A binder at this site on the YgiT-type zinc finger domain-containing protein, a bacterial target, faced a mixed chemical problem. Acidic side chains, aromatic rings and a stretch of β-strand lay close together, so charge, nonpolar packing and backbone geometry all had to be reconciled on one small surface.

The target sequence was: MINGDPCEYCDGKLQYRRIRAQFHFKGGTIYIDHVPAWVCAKCGERYFDAPVYKKLEDIAQHSDRIKKTITFPLADYERAAL

The starting binder was a nanobody, numbered here sequentially along its chain: QVKLEESGGGSVQAGGSLRLSCAASGHTGSIVGMGWFRQVPGKEREGVARIRTGDSRTWYADSVRDRFTISQDNAKNTVYLQMNSLKLEDTAIYYCTLREYAGGVDGSIVQVWGQGTQVTVSS

Predicted starting complex, target first:
Amino acid sequence: MINGDPCEYCDGKLQYRRIRAQFHFKGGTIYIDHVPAWVCAKCGERYFDAPVYKKLEDIAQHSDRIKKTITFPLADYERAAL
Amino acid sequence: QVKLEESGGGSVQAGGSLRLSCAASGHTGSIVGMGWFRQVPGKEREGVARIRTGDSRTWYADSVRDRFTISQDNAKNTVYLQMNSLKLEDTAIYYCTLREYAGGVDGSIVQVWGQGTQVTVSS
Repeated sequence: MINGDPCEYCDGKLQYRRIRAQFHFKGGTIYIDHVPAWVCAKCGERYFDAPVYKKLEDIAQHSDRIKKTITFPLADYERAAL
Repeated sequence: QVKLEESGGGSVQAGGSLRLSCAASGHTGSIVGMGWFRQVPGKEREGVARIRTGDSRTWYADSVRDRFTISQDNAKNTVYLQMNSLKLEDTAIYYCTLREYAGGVDGSIVQVWGQGTQVTVSS
């Protein structure tokens, strides 16, 4: 892919970015940072070249080797004030 | 793995026509679109034409509009590029591309590239 490629869903154009991807697989979910991608400037749809995506899959298959974690706040809908 | 098999390239005189074909195999997900890029050696690749699989919506680069026609045969997972009124500047390696949904990253698409087929236009 290249900058200026057409989006499949809108009249926007793709722009190159390094992104954080959330990858879902049978073993769970991981985050992979600095992934080369093309992102539609209008709708935000994300596109990967096949070799890049294959590397995401390979990272996920060896997810037991990943030691760095990130933390997110967890809220409970039932306990939310109002 | 998705494999793309391009055919129909070759040499032709200016003003002539060629038809490129690209057949997809080995895909496991929903194909969302197919299309063509081209590259002149030493220059960046450029988009030529795309077709959206679901409704046959098309897109063309301005340089090829009205001369090139993209079409599809969904039963064969095949896309065609009819190239008419060929010019010297159309000489390039033409790459088929396929876009399919990525299973692991929600709301994302993977683009697969073919090996390329040479088109040479001579005067």

Every structure and every effect on binding described here came from computation, with no experiment behind it. A script chose the swaps and made each mutant from the best design so far, the baseline. At the outset, the binder's CDR3 ran along the target's strand around Arg46 and Phe48 and reached the helix carrying Tyr53, while CDR2 met the loop around Pro6 and Glu8.

The first mutant was Ser108Asn, in CDR3. The serine lay against the target's Arg46 and Phe48 and made a backbone hydrogen bond to Glu45. Introducing the asparagine decreased the binder's predicted affinity. The mutant could not be placed on the target with confidence, so its contacts were unknown, but a larger polar group may have been hard to fit so close to the strand.

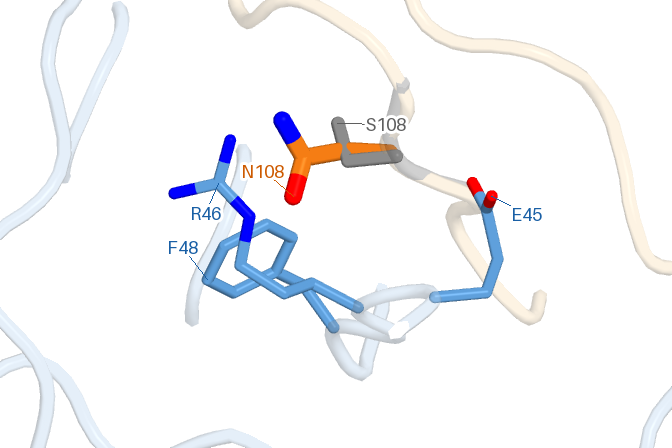
Ser108Asn beside Glu45, Arg46 and Phe48, with the old side chain in gray, the new one in orange and the target's residues in blue. Throughout, dashed lines are the polar contacts of just the one model drawn; the text counts only contacts that most of the models share.

Val110Trp changed a CDR3 residue that rested on Ala50 and Tyr53 of the target's helix. With tryptophan in place, predicted binding fell sharply. No reliable complex emerged. An indole is far bulkier than a valine, and I suspect that it did not fit against the helix.

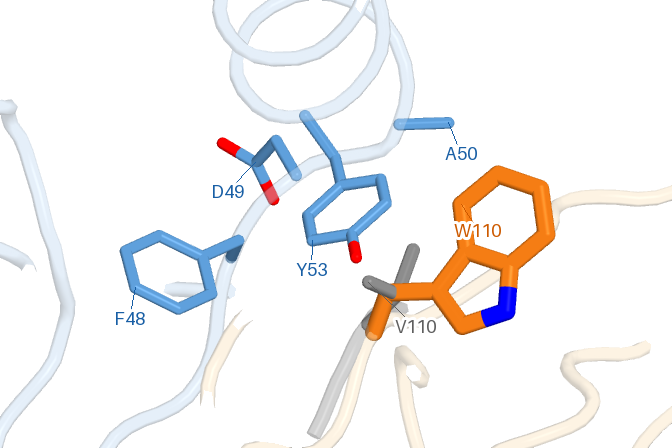
Val110Trp with the target's Phe48, Asp49, Ala50 and Tyr53.

Next door, Gln111Phe replaced a residue that touched the target's Met1 and exchanged backbone hydrogen bonds with Phe48 and Ala50. This mutant underperformed the baseline by a wide margin in the model, and its position on the target was uncertain. Phenylalanine has the same backbone groups to offer, so the likelier trouble was a rigid ring holding them out of register.

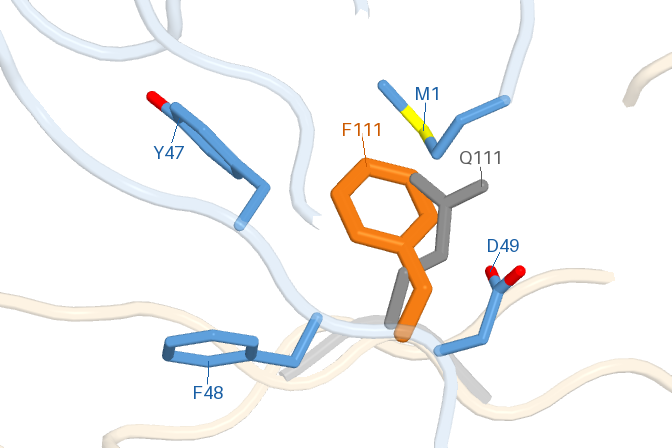
Gln111Phe near the target's Met1, Tyr47, Phe48 and Asp49.

One mutant combined Arg50Asn in CDR2 with Gly103Leu in CDR3. The arginine lay over the target's Pro6 and formed a salt bridge with Glu8, and the glycine's backbone hydrogen-bonded to Tyr53. The pair was likely a major setback, and gave no dependable binding geometry. A short, neutral asparagine cannot make that salt bridge, though the blame could not be divided between the two swaps.

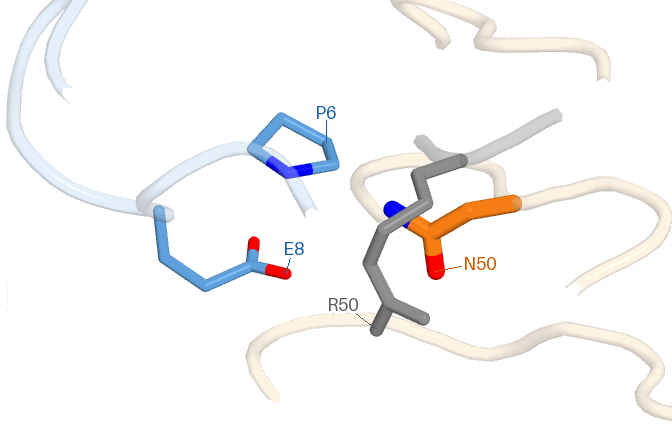
Arg50Asn with the target's Pro6 and Glu8.

Val110Ala returned to the valine that sat on the target's Ala50 and Tyr53, this time trimming it. With alanine swapped in, the nanobody ended up a weaker predicted binder, though the loss was smaller than with tryptophan. Again the complex was unresolved. Taken together, the two mutants suggested a space of definite size, which a methyl group underfilled and an indole overfilled.

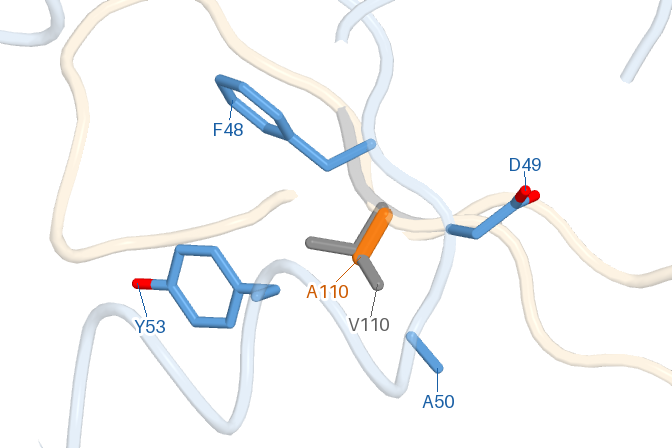
Val110Ala beside the target's Phe48, Asp49, Ala50 and Tyr53.

Gly107Leu added a side chain where CDR3 only grazed the target's Glu45 and Arg46. Per the model, it probably impaired recognition. There was no trustworthy structure to inspect, and such light contacts explained little. The loop may have relied on glycine's freedom to turn, or leucine may have been a poor neighbour for two charged residues.

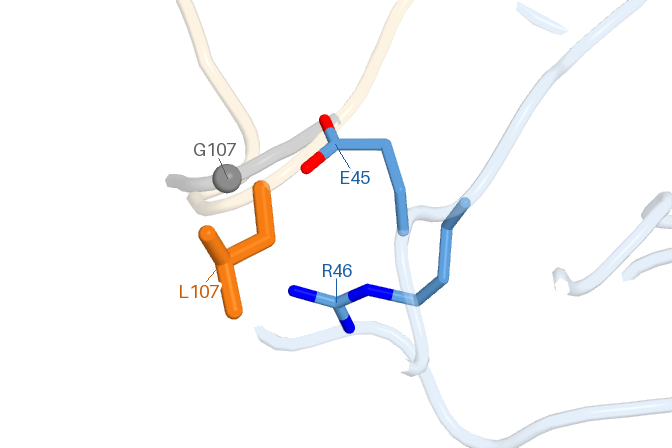
Gly107Leu next to the target's Glu45 and Arg46.

Gly104Ile altered another CDR3 glycine, whose backbone hydrogen-bonded to the main chain of the target's His24 and also to Tyr53. Introducing isoleucine lowered the computed affinity and left the docking uncertain. Isoleucine branches right beside the backbone, and that particular shape may have interfered with those bonds.

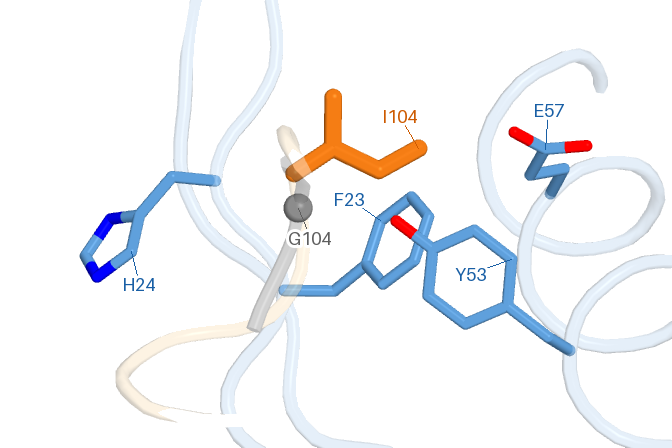
Gly104Ile among the target's Phe23, His24, Tyr53 and Glu57.

Arg50Ile and Gly107Asp came together, changing the binder's contact with Pro6 and Glu8 and its glancing approach to Glu45 and Arg46. With both in place, predicted binding dropped steeply, and the model settled on no convincing arrangement. Isoleucine offered Glu8 no counter-charge, and the aspartate could have brought a negative charge near Glu45. Either or both might have been responsible.

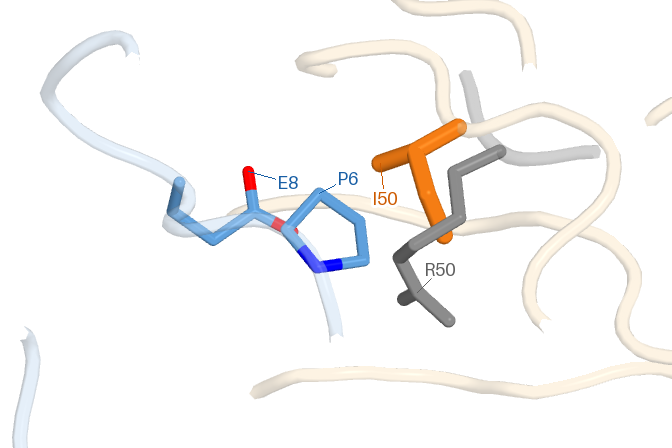
Arg50Ile alongside the target's Pro6 and Glu8.

Ile109Leu moved a single methyl group in the middle of CDR3. The isoleucine touched the target's Tyr9, Glu45 and Tyr47, while its backbone paired with Arg46 and Phe48. The mutant outperformed the baseline in the prediction and became the new baseline. Leucine kept the backbone pairing and both tyrosine contacts, and leaned on Glu8 in place of Glu45. Branching farther from the backbone probably suited this aromatic patch better, even though the binder's Tyr101 lost its hydrogen bond to Tyr9.

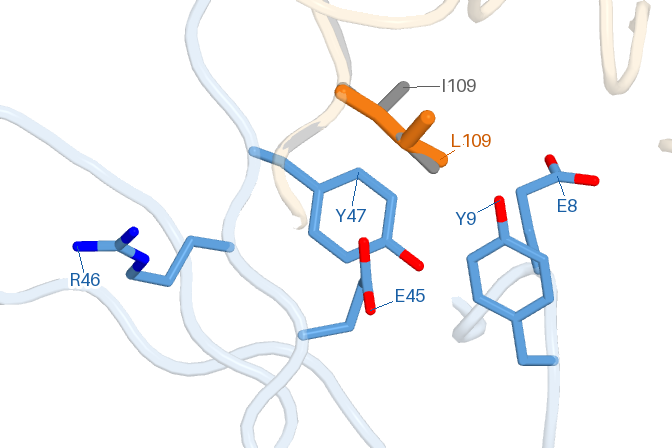
Ile109Leu with the target's Glu8, Tyr9, Glu45, Arg46 and Tyr47.

On that Leu109 background, Arg57Ile changed a CDR2 residue that merely brushed the target's Tyr9, Cys10 and Asp11. The swap was likely a severe setback. Isoleucine made no persistent contact, while elsewhere the binder's Val32 met Glu8 and Ser108 gained a backbone hydrogen bond to Glu45. Those contacts did not explain so large a loss. One possibility was that the positive charge had helped at a distance, near the acidic loop.

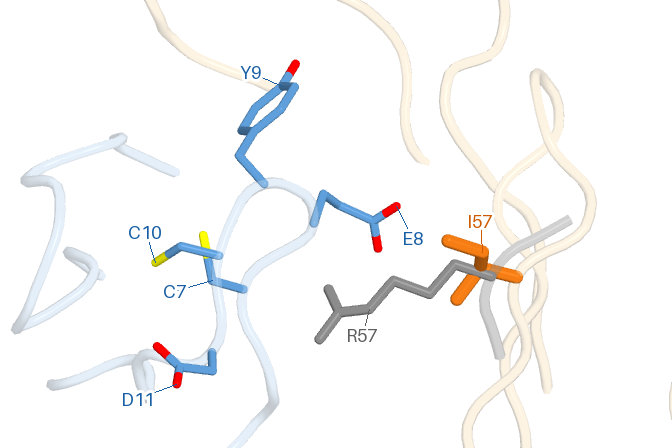
Arg57Ile near the target's Cys7, Glu8, Tyr9, Cys10 and Asp11.

Leu109Glu put a carboxylate at the position that nestled against the target's Glu8, Tyr9 and Tyr47 and paired with its strand. With glutamate swapped in, the nanobody became a far weaker binder in the model, with no well-defined complex. Partly burying a charge among aromatic rings, next to another glutamate, would be expected to be costly.

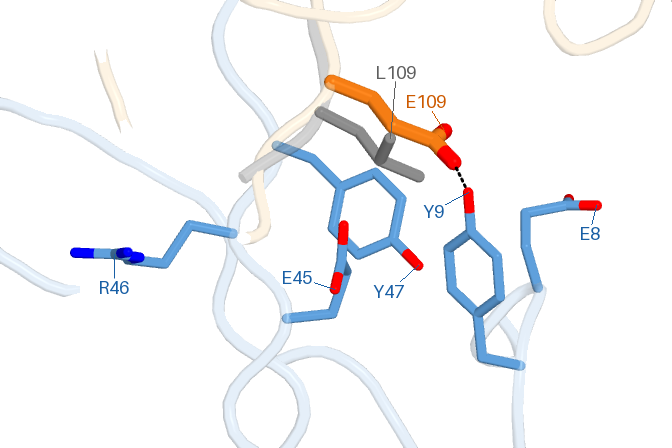
Leu109Glu beside the target's Glu8, Tyr9, Glu45, Arg46 and Tyr47.

Arg99Lys kept the charge of a busy CDR3 residue. The arginine formed a salt bridge with the target's Glu8, hydrogen-bonded to the backbone of Pro6, and lay against Glu8 and Tyr47. Per the model, lysine probably impaired recognition severely, and the mutant could not be docked reliably. Charge alone seemed insufficient. A flat guanidinium can donate hydrogen bonds to several partners across a span that lysine's single amine cannot cover.

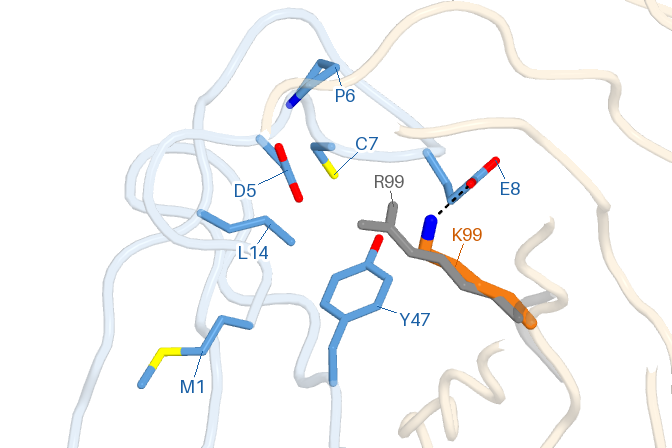
Arg99Lys with target residues including Asp5, Pro6, Glu8 and Tyr47.

Val105Ser replaced the CDR3 side chain that sat against the target's Phe23 and Phe48. Introducing serine greatly decreased the predicted affinity. It lost both phenylalanine contacts and only skimmed Tyr53, and the return of the hydrogen bond from the binder's Tyr101 to Tyr9 did not compensate. A small hydroxyl-bearing side chain presumably left this greasy patch uncovered.

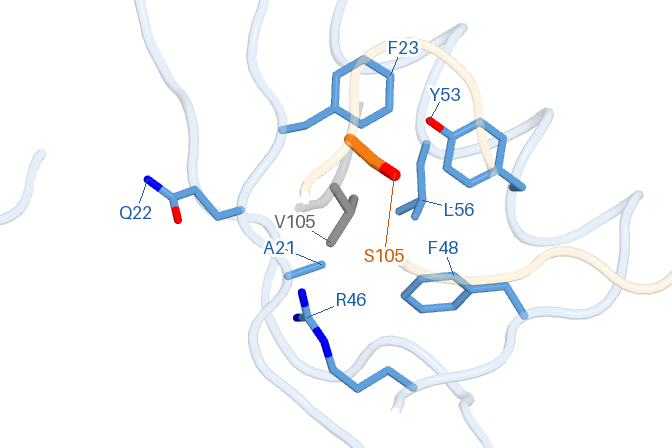
Val105Ser facing target residues including Phe23, Phe48, Tyr53 and Leu56.

Arg50Lys was paired with Gly103Phe, at the arginine that engaged the target's Pro6 and Glu8 and the glycine whose backbone bonded to Tyr53. With these in place, computed binding fell a long way, and no credible structure resulted. Lysine may have missed the arginine's geometry, or the phenyl ring may have disturbed the loop. This mutant could not distinguish the two.

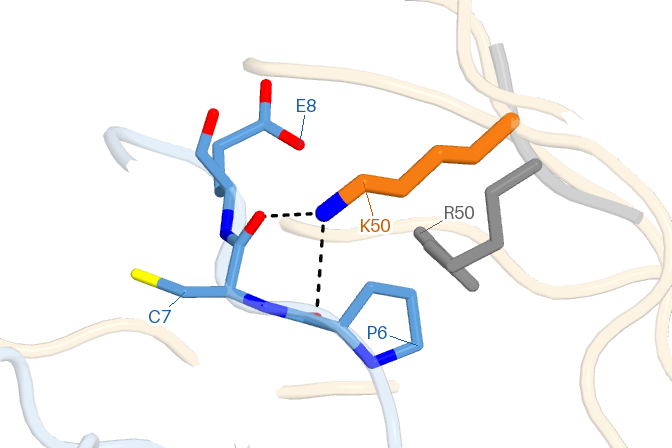
Arg50Lys with the target's Pro6, Cys7 and Glu8.

Another double mutant carried Arg57Lys and Gly104Tyr. The arginine had sat at the fringe of the target's Tyr9, Cys10 and Asp11, and the glycine had hydrogen-bonded to His24 and Tyr53. The mutant roughly matched the baseline in predicted binding and was not carried forward. Lys57 found no lasting partner, while Tyr104 kept both backbone bonds and settled against Phe23, His24, Phe25 and Tyr53. The binder's Val32 also picked up Glu8, and Gly107 and Ser108 gained backbone bonds to the strand. Position 104 evidently had room for a side chain of suitable shape, but the extra contacts brought no net gain, and the two swaps may have offset each other.

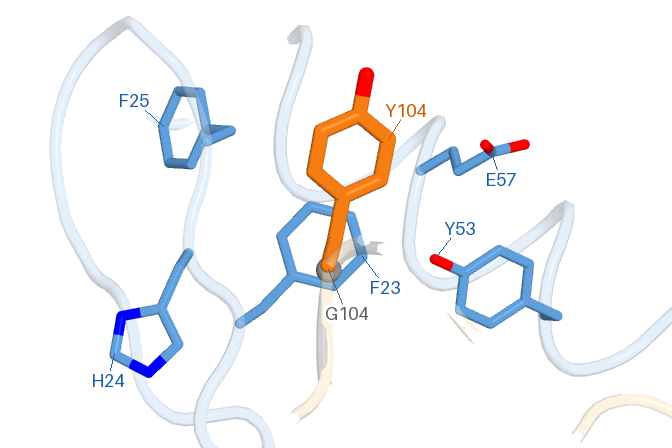
Gly104Tyr among the target's Phe23, His24, Phe25, Tyr53 and Glu57.

Arg50Ser came alone, replacing the side chain that covered the target's Pro6 and paired with Glu8. It was likely a large setback, and left the binder without a convincing seat on the target. This isolated what the double mutants could not: removing Arg50 was enough for a heavy predicted loss, most plausibly through the missing salt bridge and proline contact.

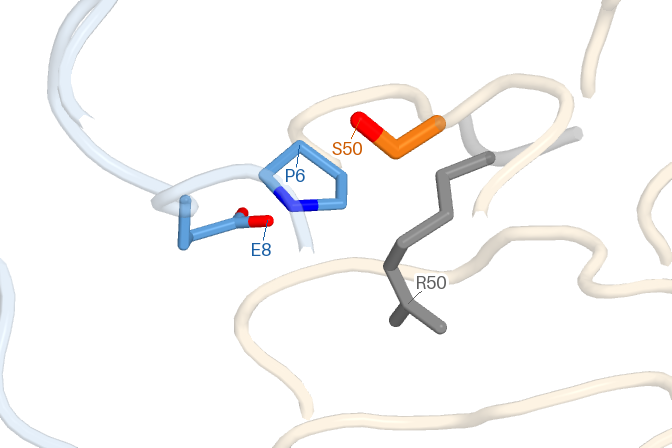
Arg50Ser beside the target's Pro6 and Glu8.

Arg99Gly removed the whole side chain that had engaged the target's Pro6, Glu8 and Tyr47. With glycine swapped in, the design ended up a much weaker predicted binder, and its placement was unreliable. Along with the lysine result, this pointed to a need for arginine's combination of reach, charge and hydrogen bonding.

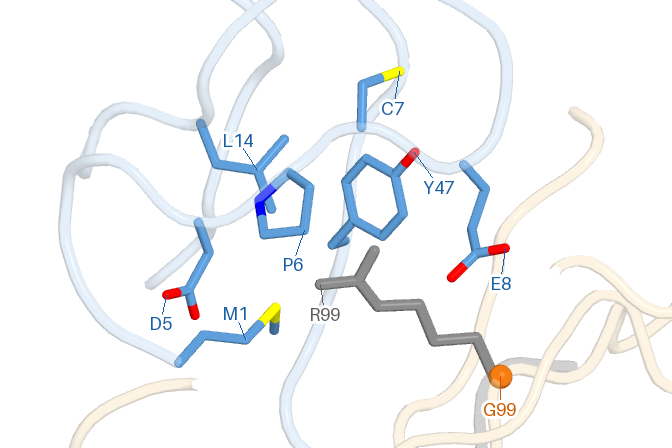
Arg99Gly laid onto the earlier design's pose, with target residues including Asp5, Pro6, Glu8 and Tyr47.

Ser108Ala took the hydroxyl off a residue that, in the current baseline, hydrogen-bonded to the target's Arg46 and lay against Arg46 and Phe48. Per the model, it probably enhanced recognition, and it joined Leu109 in the baseline. Alanine gave up the hydrogen bond but kept both packing contacts. That bond may not have repaid the cost of stripping water from the hydroxyl. Since asparagine had fared worse than serine, the position seemed to favour something small and nonpolar.

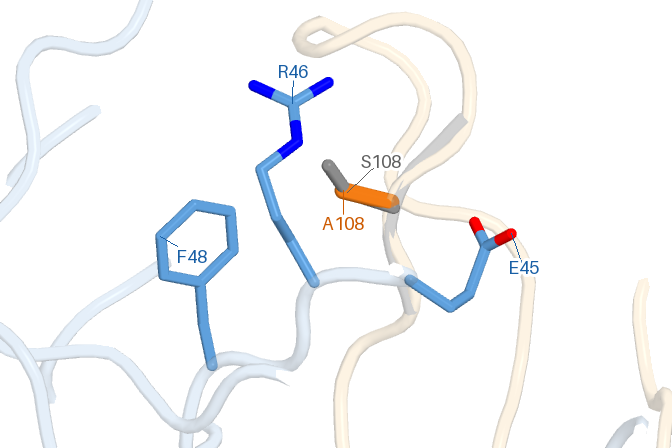
Ser108Ala with the target's Glu45, Arg46 and Phe48.

Gly103Arg and Val105Ile were then made together. The glycine's backbone had bonded to the target's Tyr53, and the valine had rested on Phe23 and Phe48. Introducing the pair increased the predicted affinity, and both were kept. Arg103 retained the same backbone bond, while Ile105 held both phenylalanines and reached Tyr53 as well. The binder's Gly107 and Ala108 gained backbone bonds to Arg46 and Glu45 respectively, and Gly104 lost its bond to Tyr53. Fuller coverage of the aromatic patch would fit the serine result at 105, but neither swap was tested alone, so the credit belonged to the pair.

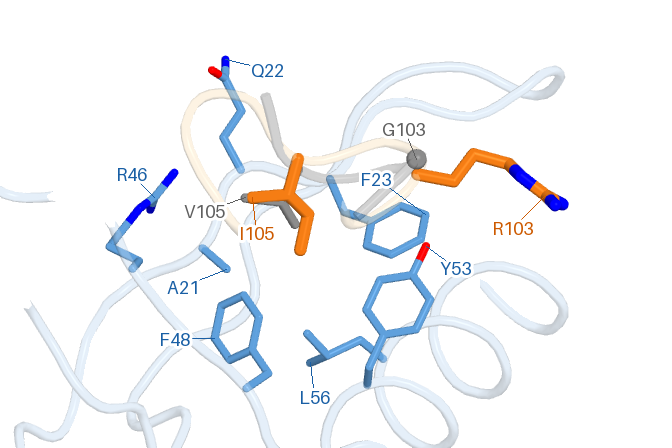
Val105Ile and Gly103Arg with target residues including Phe23, Arg46, Phe48 and Tyr53.

That mutant was the best design overall. It carried Gly103Arg, Val105Ile, Ser108Ala and Ile109Leu, all in CDR3, and was predicted to bind far better than the starting nanobody, through a confidently modelled interface.

Its sequence was: QVKLEESGGGSVQAGGSLRLSCAASGHTGSIVGMGWFRQVPGKEREGVARIRTGDSRTWYADSVRDRFTISQDNAKNTVYLQMNSLKLEDTAIYYCTLREYARGIDGALVQVWGQGTQVTVSS

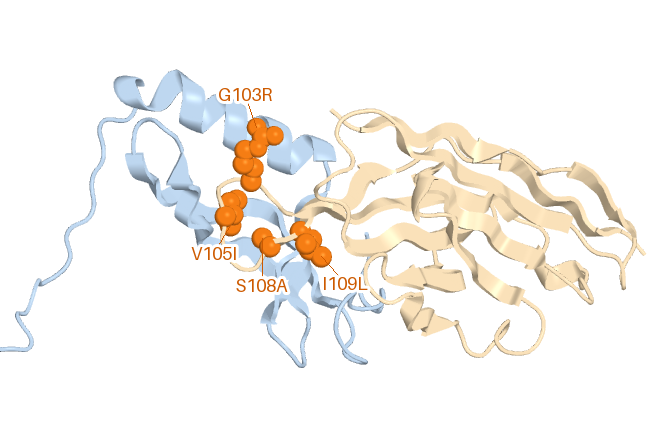
The whole final complex, with the target in pale blue, the binder in pale orange and the side chains that differ from the start as orange spheres.

The predictions favoured a binder that met the target's Glu8 with arginines at both 50 and 99, and that paired its CDR3 backbone with the stretch from Glu45 to Ala50. Along that loop they favoured nonpolar side chains of carefully matched size: isoleucine at 105, in the company of Arg103, against Phe23, Phe48 and Tyr53; alanine at 108 against Arg46 and Phe48; leucine at 109 against Tyr9 and Tyr47; and valine at 110 against the helix. Glycine at 107, glutamine at 111 and a positive residue at 57 looked worth keeping. The changes to avoid were removing either arginine at Glu8 or trusting lysine to stand in, putting polar or charged groups on the aromatic patches, placing isoleucine at 104, shrinking 110, and forcing large rings into 110 or 111.